Side-chain preferences of a nanobody against a Mycobacteriaceae ABM domain-containing protein

The target is an ABM domain-containing protein from Mycobacteriaceae: MRRAAVVQYHTSADSAGHNRNLIEEVLIELAARDPGGLDYQVFQFEDGTGFLHLAVFDGTADPFADCAADREFHRELEQRLATPPIISRAMLIGAYFGRNR

The starting nanobody, numbered sequentially along its chain, is: EVQLVESGGGLVQPGGSLRLSCAASGHKFNKFSYIGWVRRAPGKGEELVARIYLYNNDTSYADSVKGRFTISADISKNTAYLQMNSLRVEDTAVYYCAKLSLFSPSDEYLAGYWGQGTLVTVSS

Structure prediction before any mutation:
Amino acid sequence: MRRAAVVQYHTSADSAGHNRNLIEEVLIELAARDPGGLDYQVFQFEDGTGFLHLAVFDGTADPFADCAADREFHRELEQRLATPPIISRAMLIGAYFGRNR
Amino acid sequence: EVQLVESGGGLVQPGGSLRLSCAASGHKFNKFSYIGWVRRAPGKGEELVARIYLYNNDTSYADSVKGRFTISADISKNTAYLQMNSLRVEDTAVYYCAKLSLFSPSDEYLAGYWGQGTLVTVSS
Repeated sequence: MRRAAVVQYHTSADSAGHNRNLIEEVLIELAARDPGGLDYQVFQFEDGTGFLHLAVFDGTADPFADCAADREFHRELEQRLATPPIISRAMLIGAYFGRNR
Repeated sequence: EVQLVESGGGLVQPGGSLRLSCAASGHKFNKFSYIGWVRRAPGKGEELVARIYLYNNDTSYADSVKGRFTISADISKNTAYLQMNSLRVEDTAVYYCAKLSLFSPSDEYLAGYWGQGTLVTVSS
């Protein structure tokens, strides 16, 4: 089974836009480098300040290790937070990705 | 720019103790900080030896150091610590303070900022 990190938090209202921009830069860098070993989805809640990160790993290698945008996201993360991050370790038990074509 | 500066390393006999310090500059640790200590021995990979999540003081240790090492932090001093007791020759390494990624699948993964390291040598 594939292991996952599930992380949920809220930012301050003033930091939400910046937090989203930093996440988008991570996704851009991952897409460009295409390191593999990771399924990564990030949700912004309808309230505009809530965020949920789902990172599912294939193995023990860390796909974020050489990701400069991920370091930038983490650089002052605690200054953007309004709530403590809830960090859960999980196992992926299944997935379905159905889309109209 | 965020900097992490480690200190407290040195030469110590087996069975001895050292306390490492990690001072942050360019930002402050707060109750949301996720901090770790990583070591790198000559010719070996990185090992996360201890971590602490300041919100609830949740700690975790590598099996190789459990019962001997203790991680802590003092937010008012903007400093994290590693108390190392009952030191062994195999604990010889450069020790780095790190701000940890929230997305690690295990305690062995690191992302974020690293200091310059402080050398600990355990030798009889």

All structures and outcomes described here are computed predictions, not measurements.

1. S101W is worth a look, because it greatly improves predicted binding to the target. In the binder's CDR3, serine touches and hydrogen-bonds to target H74. Tryptophan gives up that bond but lies along the target helix, against R71, H74 and R75. A broad ring probably covers this surface better, although the pose also shifts and the binder's L102 and F103 rearrange their contacts. This mutant becomes the running best.

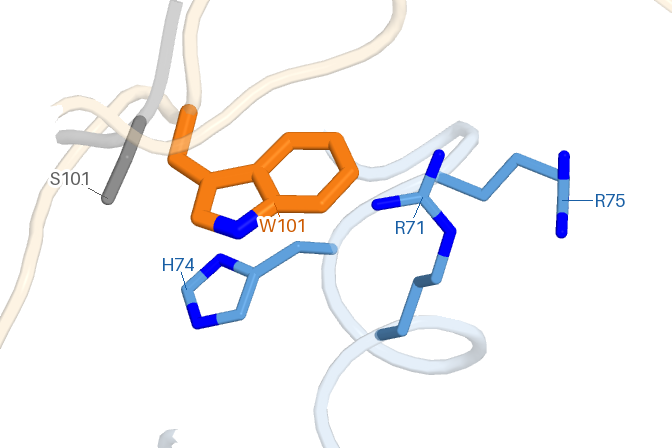
Binder edit S101W, with the old binder laid onto the new pose, showing the old side chain in gray, the new one in orange and target R71, H74 and R75 in blue. In every panel, a dashed line is a polar contact in that particular model; a bond that most other predictions lack is treated as absent in the text.

2. In the presence of S106T, predicted binding appears essentially unaffected. The CDR3 serine rests against target D62, and threonine keeps that contact while also reaching target F57. The extra methyl group seems to be accommodated without benefit, and the edit is not carried forward.

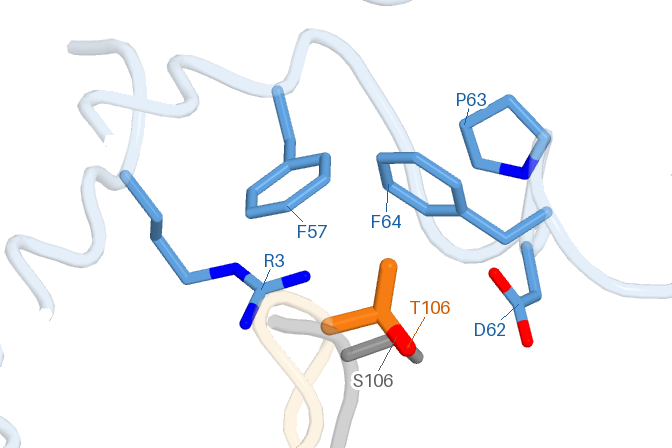
Binder edit S106T with target R3, F57, D62, P63 and F64.

3. The K99L mutant is set against the running best, and its predicted binding is found to be inferior. The CDR3 lysine forms a salt bridge with target E78 and a hydrogen bond to the backbone of target R75. Leucine can form neither and only grazes E78, which suggests that the charged amine matters here. The binder retains K99.

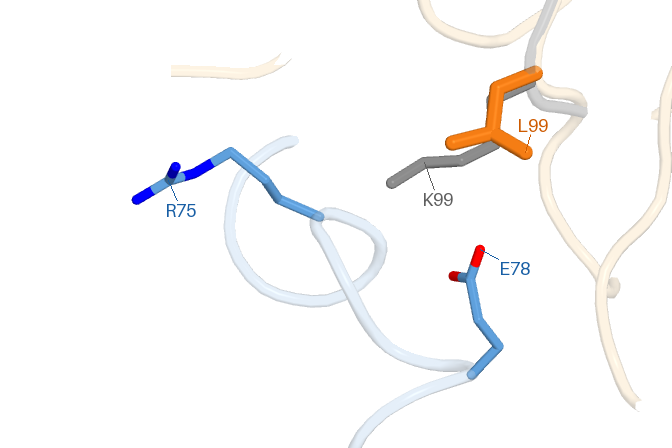
Binder edit K99L with target R75 and E78.

4. P105F merits attention, because it improves modelled binding. The CDR3 proline touches target F57 and F64, and its backbone hydrogen-bonds to target R89. Phenylalanine loses that bond but keeps both aromatic neighbours and extends to target A5, V7, Y40 and A55. The ring appears to fill a hydrophobic pocket on the target's strands that proline leaves largely empty. P105F joins S101W in the running best.

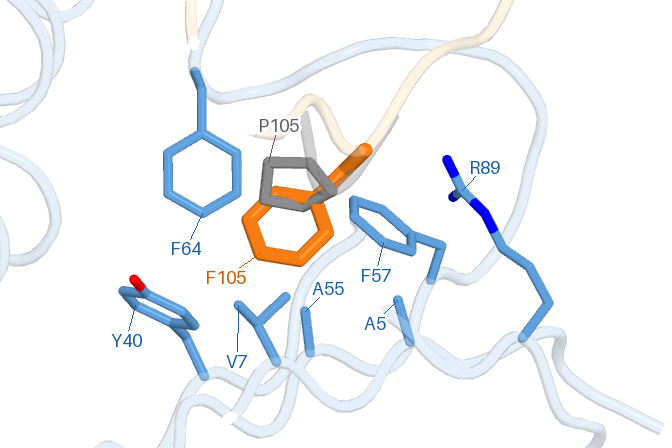
Binder edit P105F with target A5, V7, Y40, A55, F57, F64 and R89.

5. With F103T in place, computed binding appears sharply diminished. The CDR3 phenylalanine sits among target V7, F73, H74, L77, P85 and I87, spanning helix and strands. Threonine still touches V7 and P85 and gains a hydrogen bond to H74, but no longer reaches the rest. The polar bond seems a poor exchange for the lost nonpolar contact, and F103 stays.

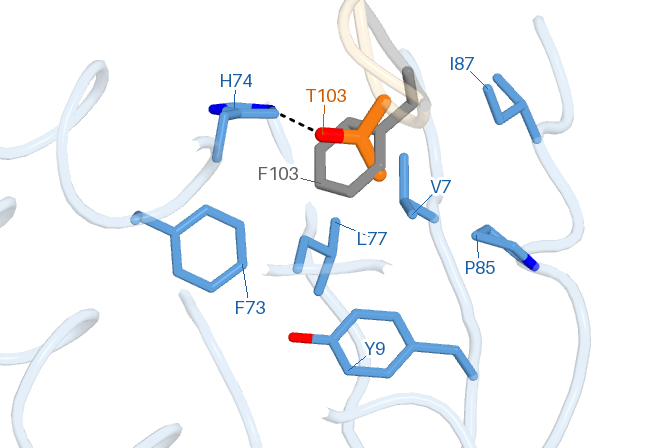
Binder edit F103T with target V7, Y9, F73, H74, L77, P85 and I87.

6. Compared with the running best, the L102K mutant is far inferior in predicted binding. The CDR3 leucine nestles against target L77, E78 and P85, whereas lysine leaves these for target I87 and forms no salt bridge with E78. The likely cost is that of replacing a fitted hydrophobic side chain with a charged one in mostly nonpolar surroundings. The edit is set aside.

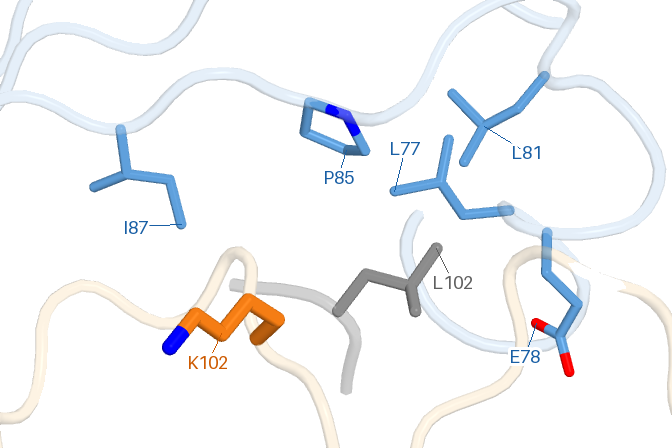
Binder edit L102K with target L77, E78, L81, P85 and I87.

7. G112T is of interest, because it strengthens predicted binding. The CDR3 glycine makes only glancing contact with target R71, while threonine provides a side chain that leans on target R75. Meanwhile binder W101 lets go of R75, and binder Y53 meets target P84. The gain may come from added coverage of the helix or from these adjustments. The running best is now S101W+P105F+G112T.

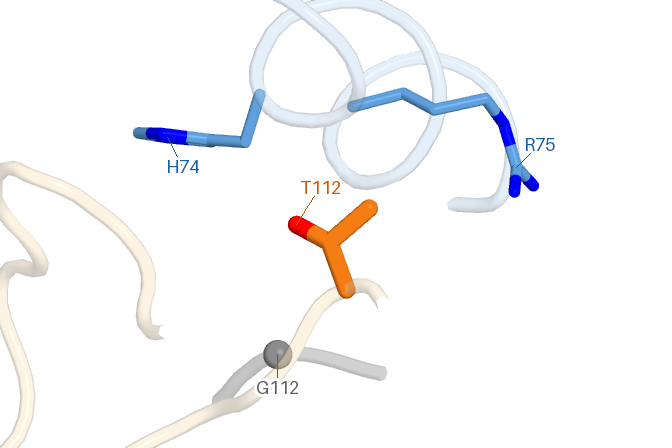
Binder edit G112T with target H74 and R75.

8. In the presence of F32L, modelled binding appears greatly diminished. The CDR1 phenylalanine lies against target E78 and the loop formed by target L81, A82, T83 and P84. The leucine mutant cannot be placed reliably on the target, so its contacts are unknown. The phenyl ring may help to anchor the binder's orientation, and it is retained.

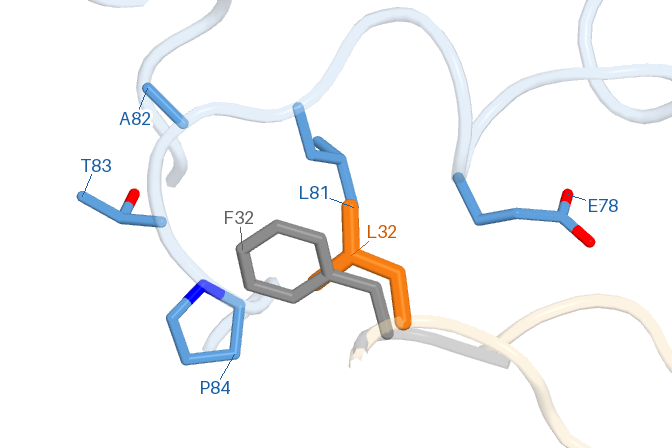
Binder edit F32L, with the mutant laid onto the earlier design's pose, beside target E78, L81, A82, T83 and P84.

9. The F105I mutant is set against the running best, and its computed binding is found to be far inferior. Isoleucine keeps the ring's contacts with target A55, F57 and F64 but falls short of A5, V7 and Y40. The backbone hydrogen bond to target R89 returns, and binder D107 forms a salt bridge with the same arginine. These apparently cannot make up for an underfilled pocket, and F105 remains.

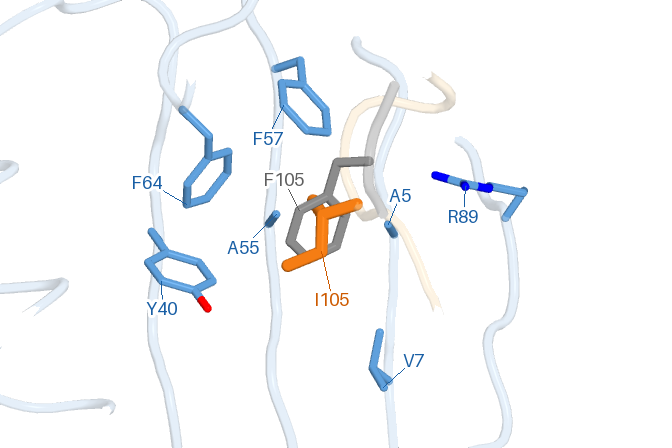
Binder edit F105I with target A5, V7, Y40, A55, F57, F64 and R89.

10. F103H deserves a look, because it severely impairs predicted binding. Histidine loses the contacts that phenylalanine makes around target V7, F73 and L77 and instead hydrogen-bonds to target D62. The neighbouring binder residues W101 and L102 also lose contacts. Aromatic character alone thus seems insufficient if the ring is polar, and the edit is dropped.

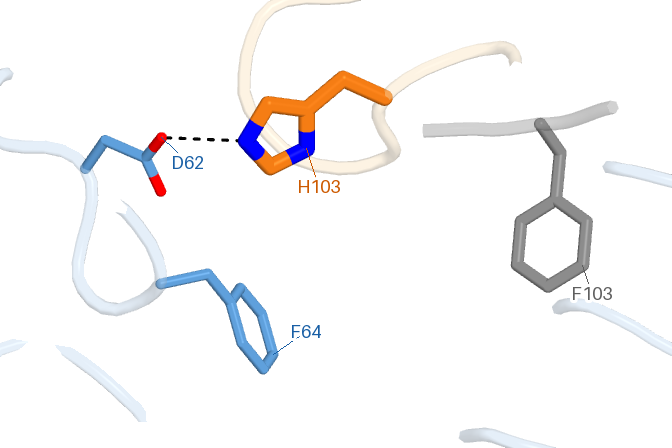
Binder edit F103H, with the old binder laid onto the new pose, beside target D62 and F64.

11. When F105M is present, predicted binding appears much weaker. Methionine reaches most of the target residues that phenylalanine does, exchanging Y40 for H53, and its backbone hydrogen-bonds to target R89. The contacts alone do not explain so large a loss. Possibly a flexible chain fills this aromatic-lined pocket less well than a rigid, flat ring. The running best keeps F105.

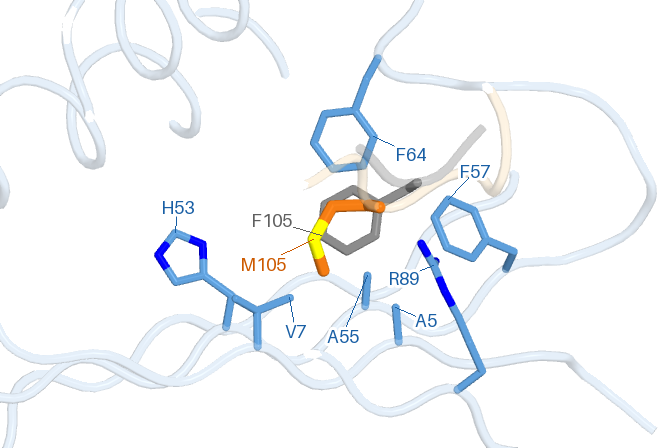
Binder edit F105M with target A5, V7, H53, A55, F57, F64 and R89.

12. Placed beside the running best, the W101Y mutant is practically indistinguishable in modelled binding. Tryptophan now contacts target D70, R71 and H74. Tyrosine retains only H74, which binder T112 also comes to touch. An aromatic ring against this histidine may supply most of what the position offers. With no clear gain, W101 is carried forward.

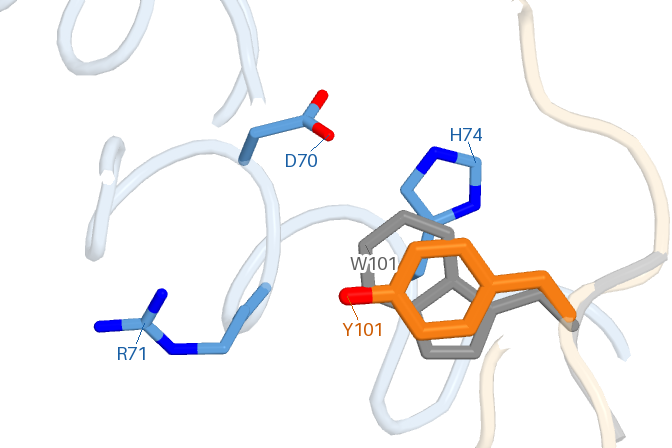
Binder edit W101Y with target D70, R71 and H74.

13. L102Y is worth examining, because it greatly impairs computed binding. Tyrosine preserves leucine's contacts with target L77, E78 and P85, adds L81 and hydrogen-bonds to E78. However, binder F103 loses its hold on target L77 and P85, and binder K99 loses its bond to the backbone of target R75. The larger residue seems to gain contacts at its neighbours' expense, and L102 is kept.

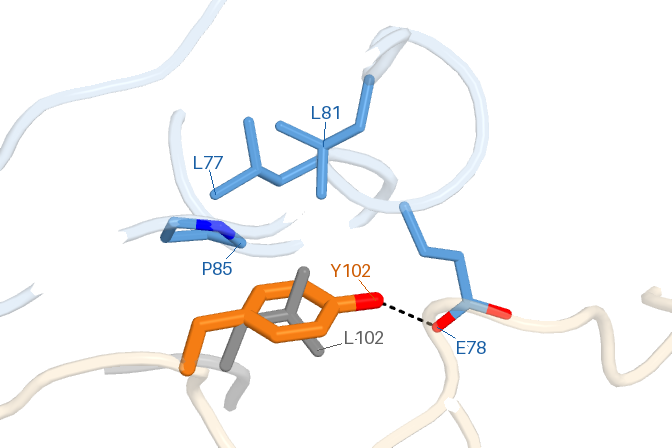
Binder edit L102Y with target L77, E78, L81 and P85.

14. In the presence of F103D, predicted binding appears severely diminished. Aspartate forfeits phenylalanine's hydrophobic contacts and ends up near target D62, which is also negatively charged. Binder L102 comes away from target L77 and E78 as well. Repulsion may contribute, but the loss of the large nonpolar ring is what this mutant shares with F103T and F103H. The running best is unchanged.

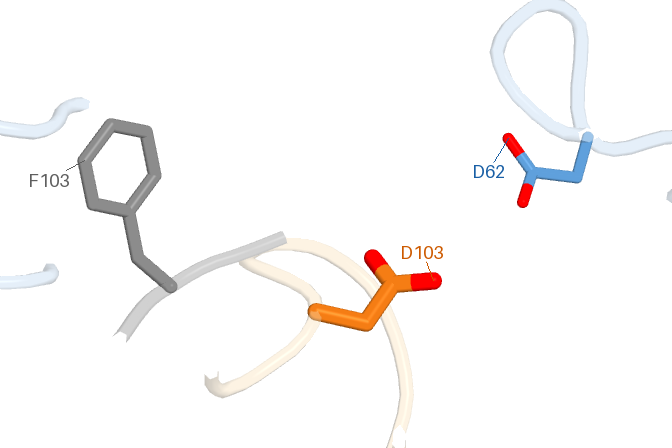
Binder edit F103D, with the old binder laid onto the new pose, beside target D62.

15. The S104D mutant is weighed against the running best, and its predicted binding is found to be inferior. At this CDR3 position, serine and aspartate make the same backbone hydrogen bond to target R89, so the contacts do not account for the decline. A charged side chain may simply suit this part of the binder's loop less well. S104 stays.

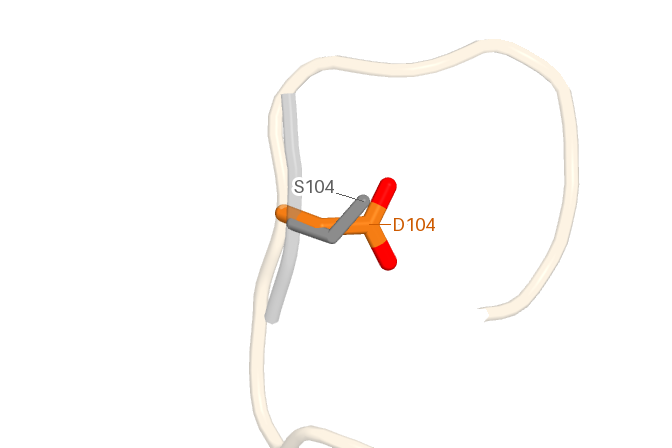
Close-up of binder edit S104D, with no target residue near enough to be drawn.

16. W101T merits a look, because it weakens modelled binding. Threonine touches target H74 but not tryptophan's other partners, D70 and R71. Tyrosine gives up the same partners without evident penalty, so the difference plausibly lies in the broad aromatic face, which both threonine and the original serine lack. The edit is not adopted.

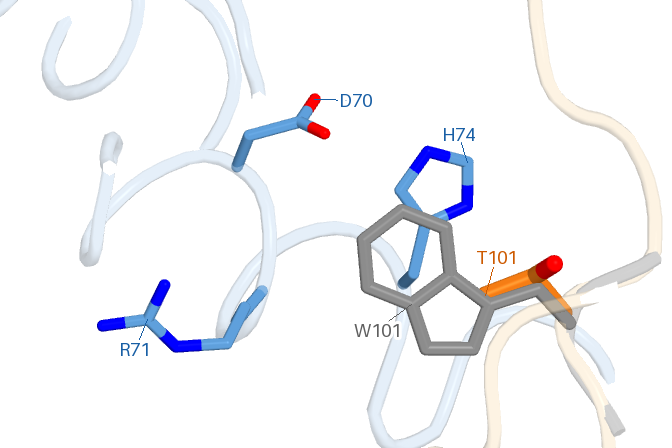
Binder edit W101T with target D70, R71 and H74.

17. With S104E in place, computed binding appears greatly reduced. The backbone hydrogen bond to target R89 persists, while binder N30 no longer presses against target E78 and binder L102 parts from target P85. These changes explain little of the drop. Acidic target residues D62 and D70 lie in the vicinity, and both acidic edits here fare worse than serine, so negative charge may be unwelcome. Serine is retained.

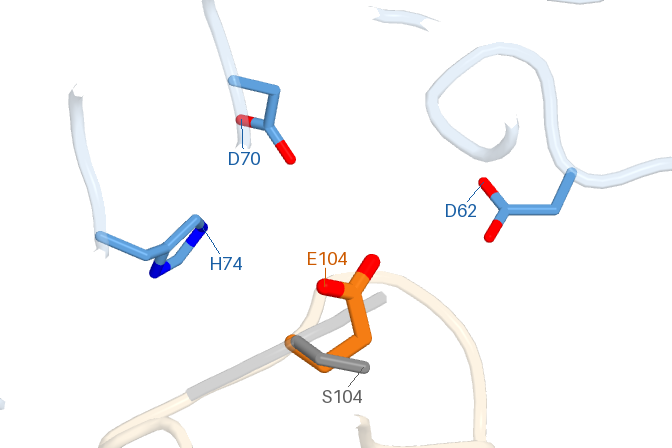
Binder edit S104E with target D62, D70 and H74.

18. The Y113N mutant is set against the running best, and its predicted binding is found to be about the same. The CDR3 tyrosine rests on target E76 and hydrogen-bonds to it, whereas asparagine merely brushes target R75. The backbone of binder E1 picks up a bond to target E76, so the tyrosine's interactions are either minor or compensated. The edit is not carried forward.

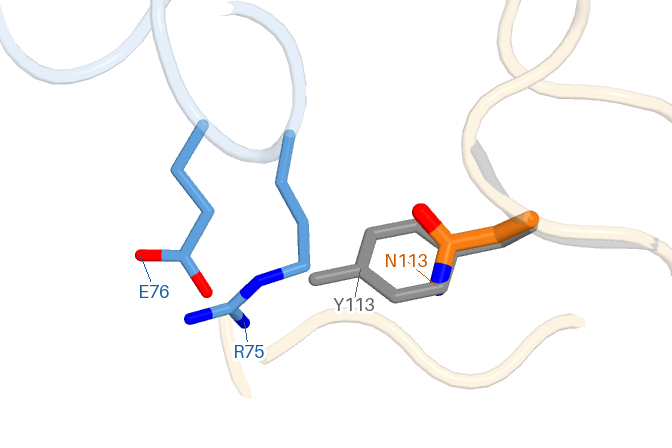
Binder edit Y113N with target R75 and E76.

19. F32H is worth a look, because it sharply impairs predicted binding. The pose shifts, and histidine lies against target R71 and R75, away from the L81 to P84 loop that phenylalanine covers. Binder N30 loses its contacts with target E78, and binder Y53 leaves target P84. Together with F32L, this suggests that the pose depends on a side chain that is both aromatic and nonpolar. F32 is kept.

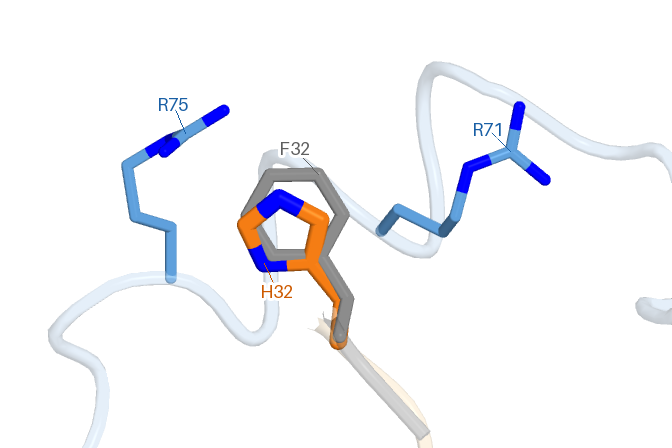
Binder edit F32H, with the old binder laid onto the new pose, beside target R71 and R75.

The best design of the series is S101W+P105F+G112T, which has a confidently modelled interface and is predicted to bind far better than the starting nanobody.

Its sequence is: EVQLVESGGGLVQPGGSLRLSCAASGHKFNKFSYIGWVRRAPGKGEELVARIYLYNNDTSYADSVKGRFTISADISKNTAYLQMNSLRVEDTAVYYCAKLWLFSFSDEYLATYWGQGTLVTVSS

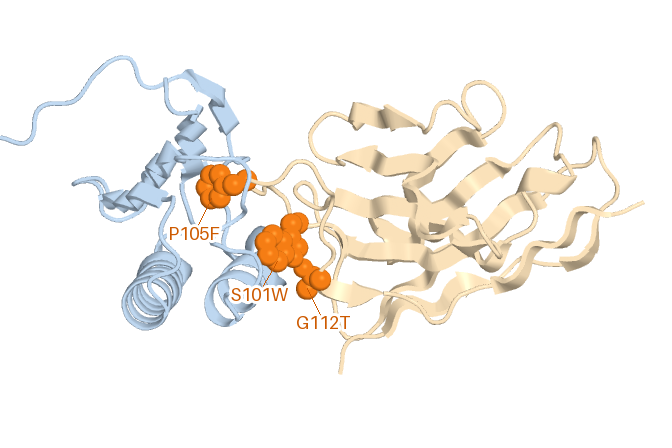
The whole final complex, with the target in pale blue, the binder in pale orange and the side chains that differ from the start as orange spheres.

Against this target, the predictions favor an interface carried by closely fitted hydrophobic side chains in CDR3, with an anchor in CDR1. Phenylalanine is preferred at binder position 103, between the target's helix and strands; at 105, in the pocket lined by target A5, V7, Y40, A55, F57 and F64; and at 32, against the target loop from L81 to P84. Binder position 102 does best with leucine, and 101 with tryptophan or tyrosine against target H74. Around this core, the favored binder has a lysine at 99 to pair with target E78, a threonine at 112 against target R75 and a serine at 104. Binder positions 106 and 113 tolerate the single replacement tried at each.

The predictions disfavor smaller or more polar residues at binder positions 32 and 103, small side chains at 101, nonaromatic ones at 105, positive charge or extra bulk at 102, acidic residues at 104 and loss of the lysine at 99. They also weigh against trading hydrophobic fit for a new hydrogen bond or salt bridge, since mutants that make this trade at 102, 103 or 105 are expected to bind much more weakly.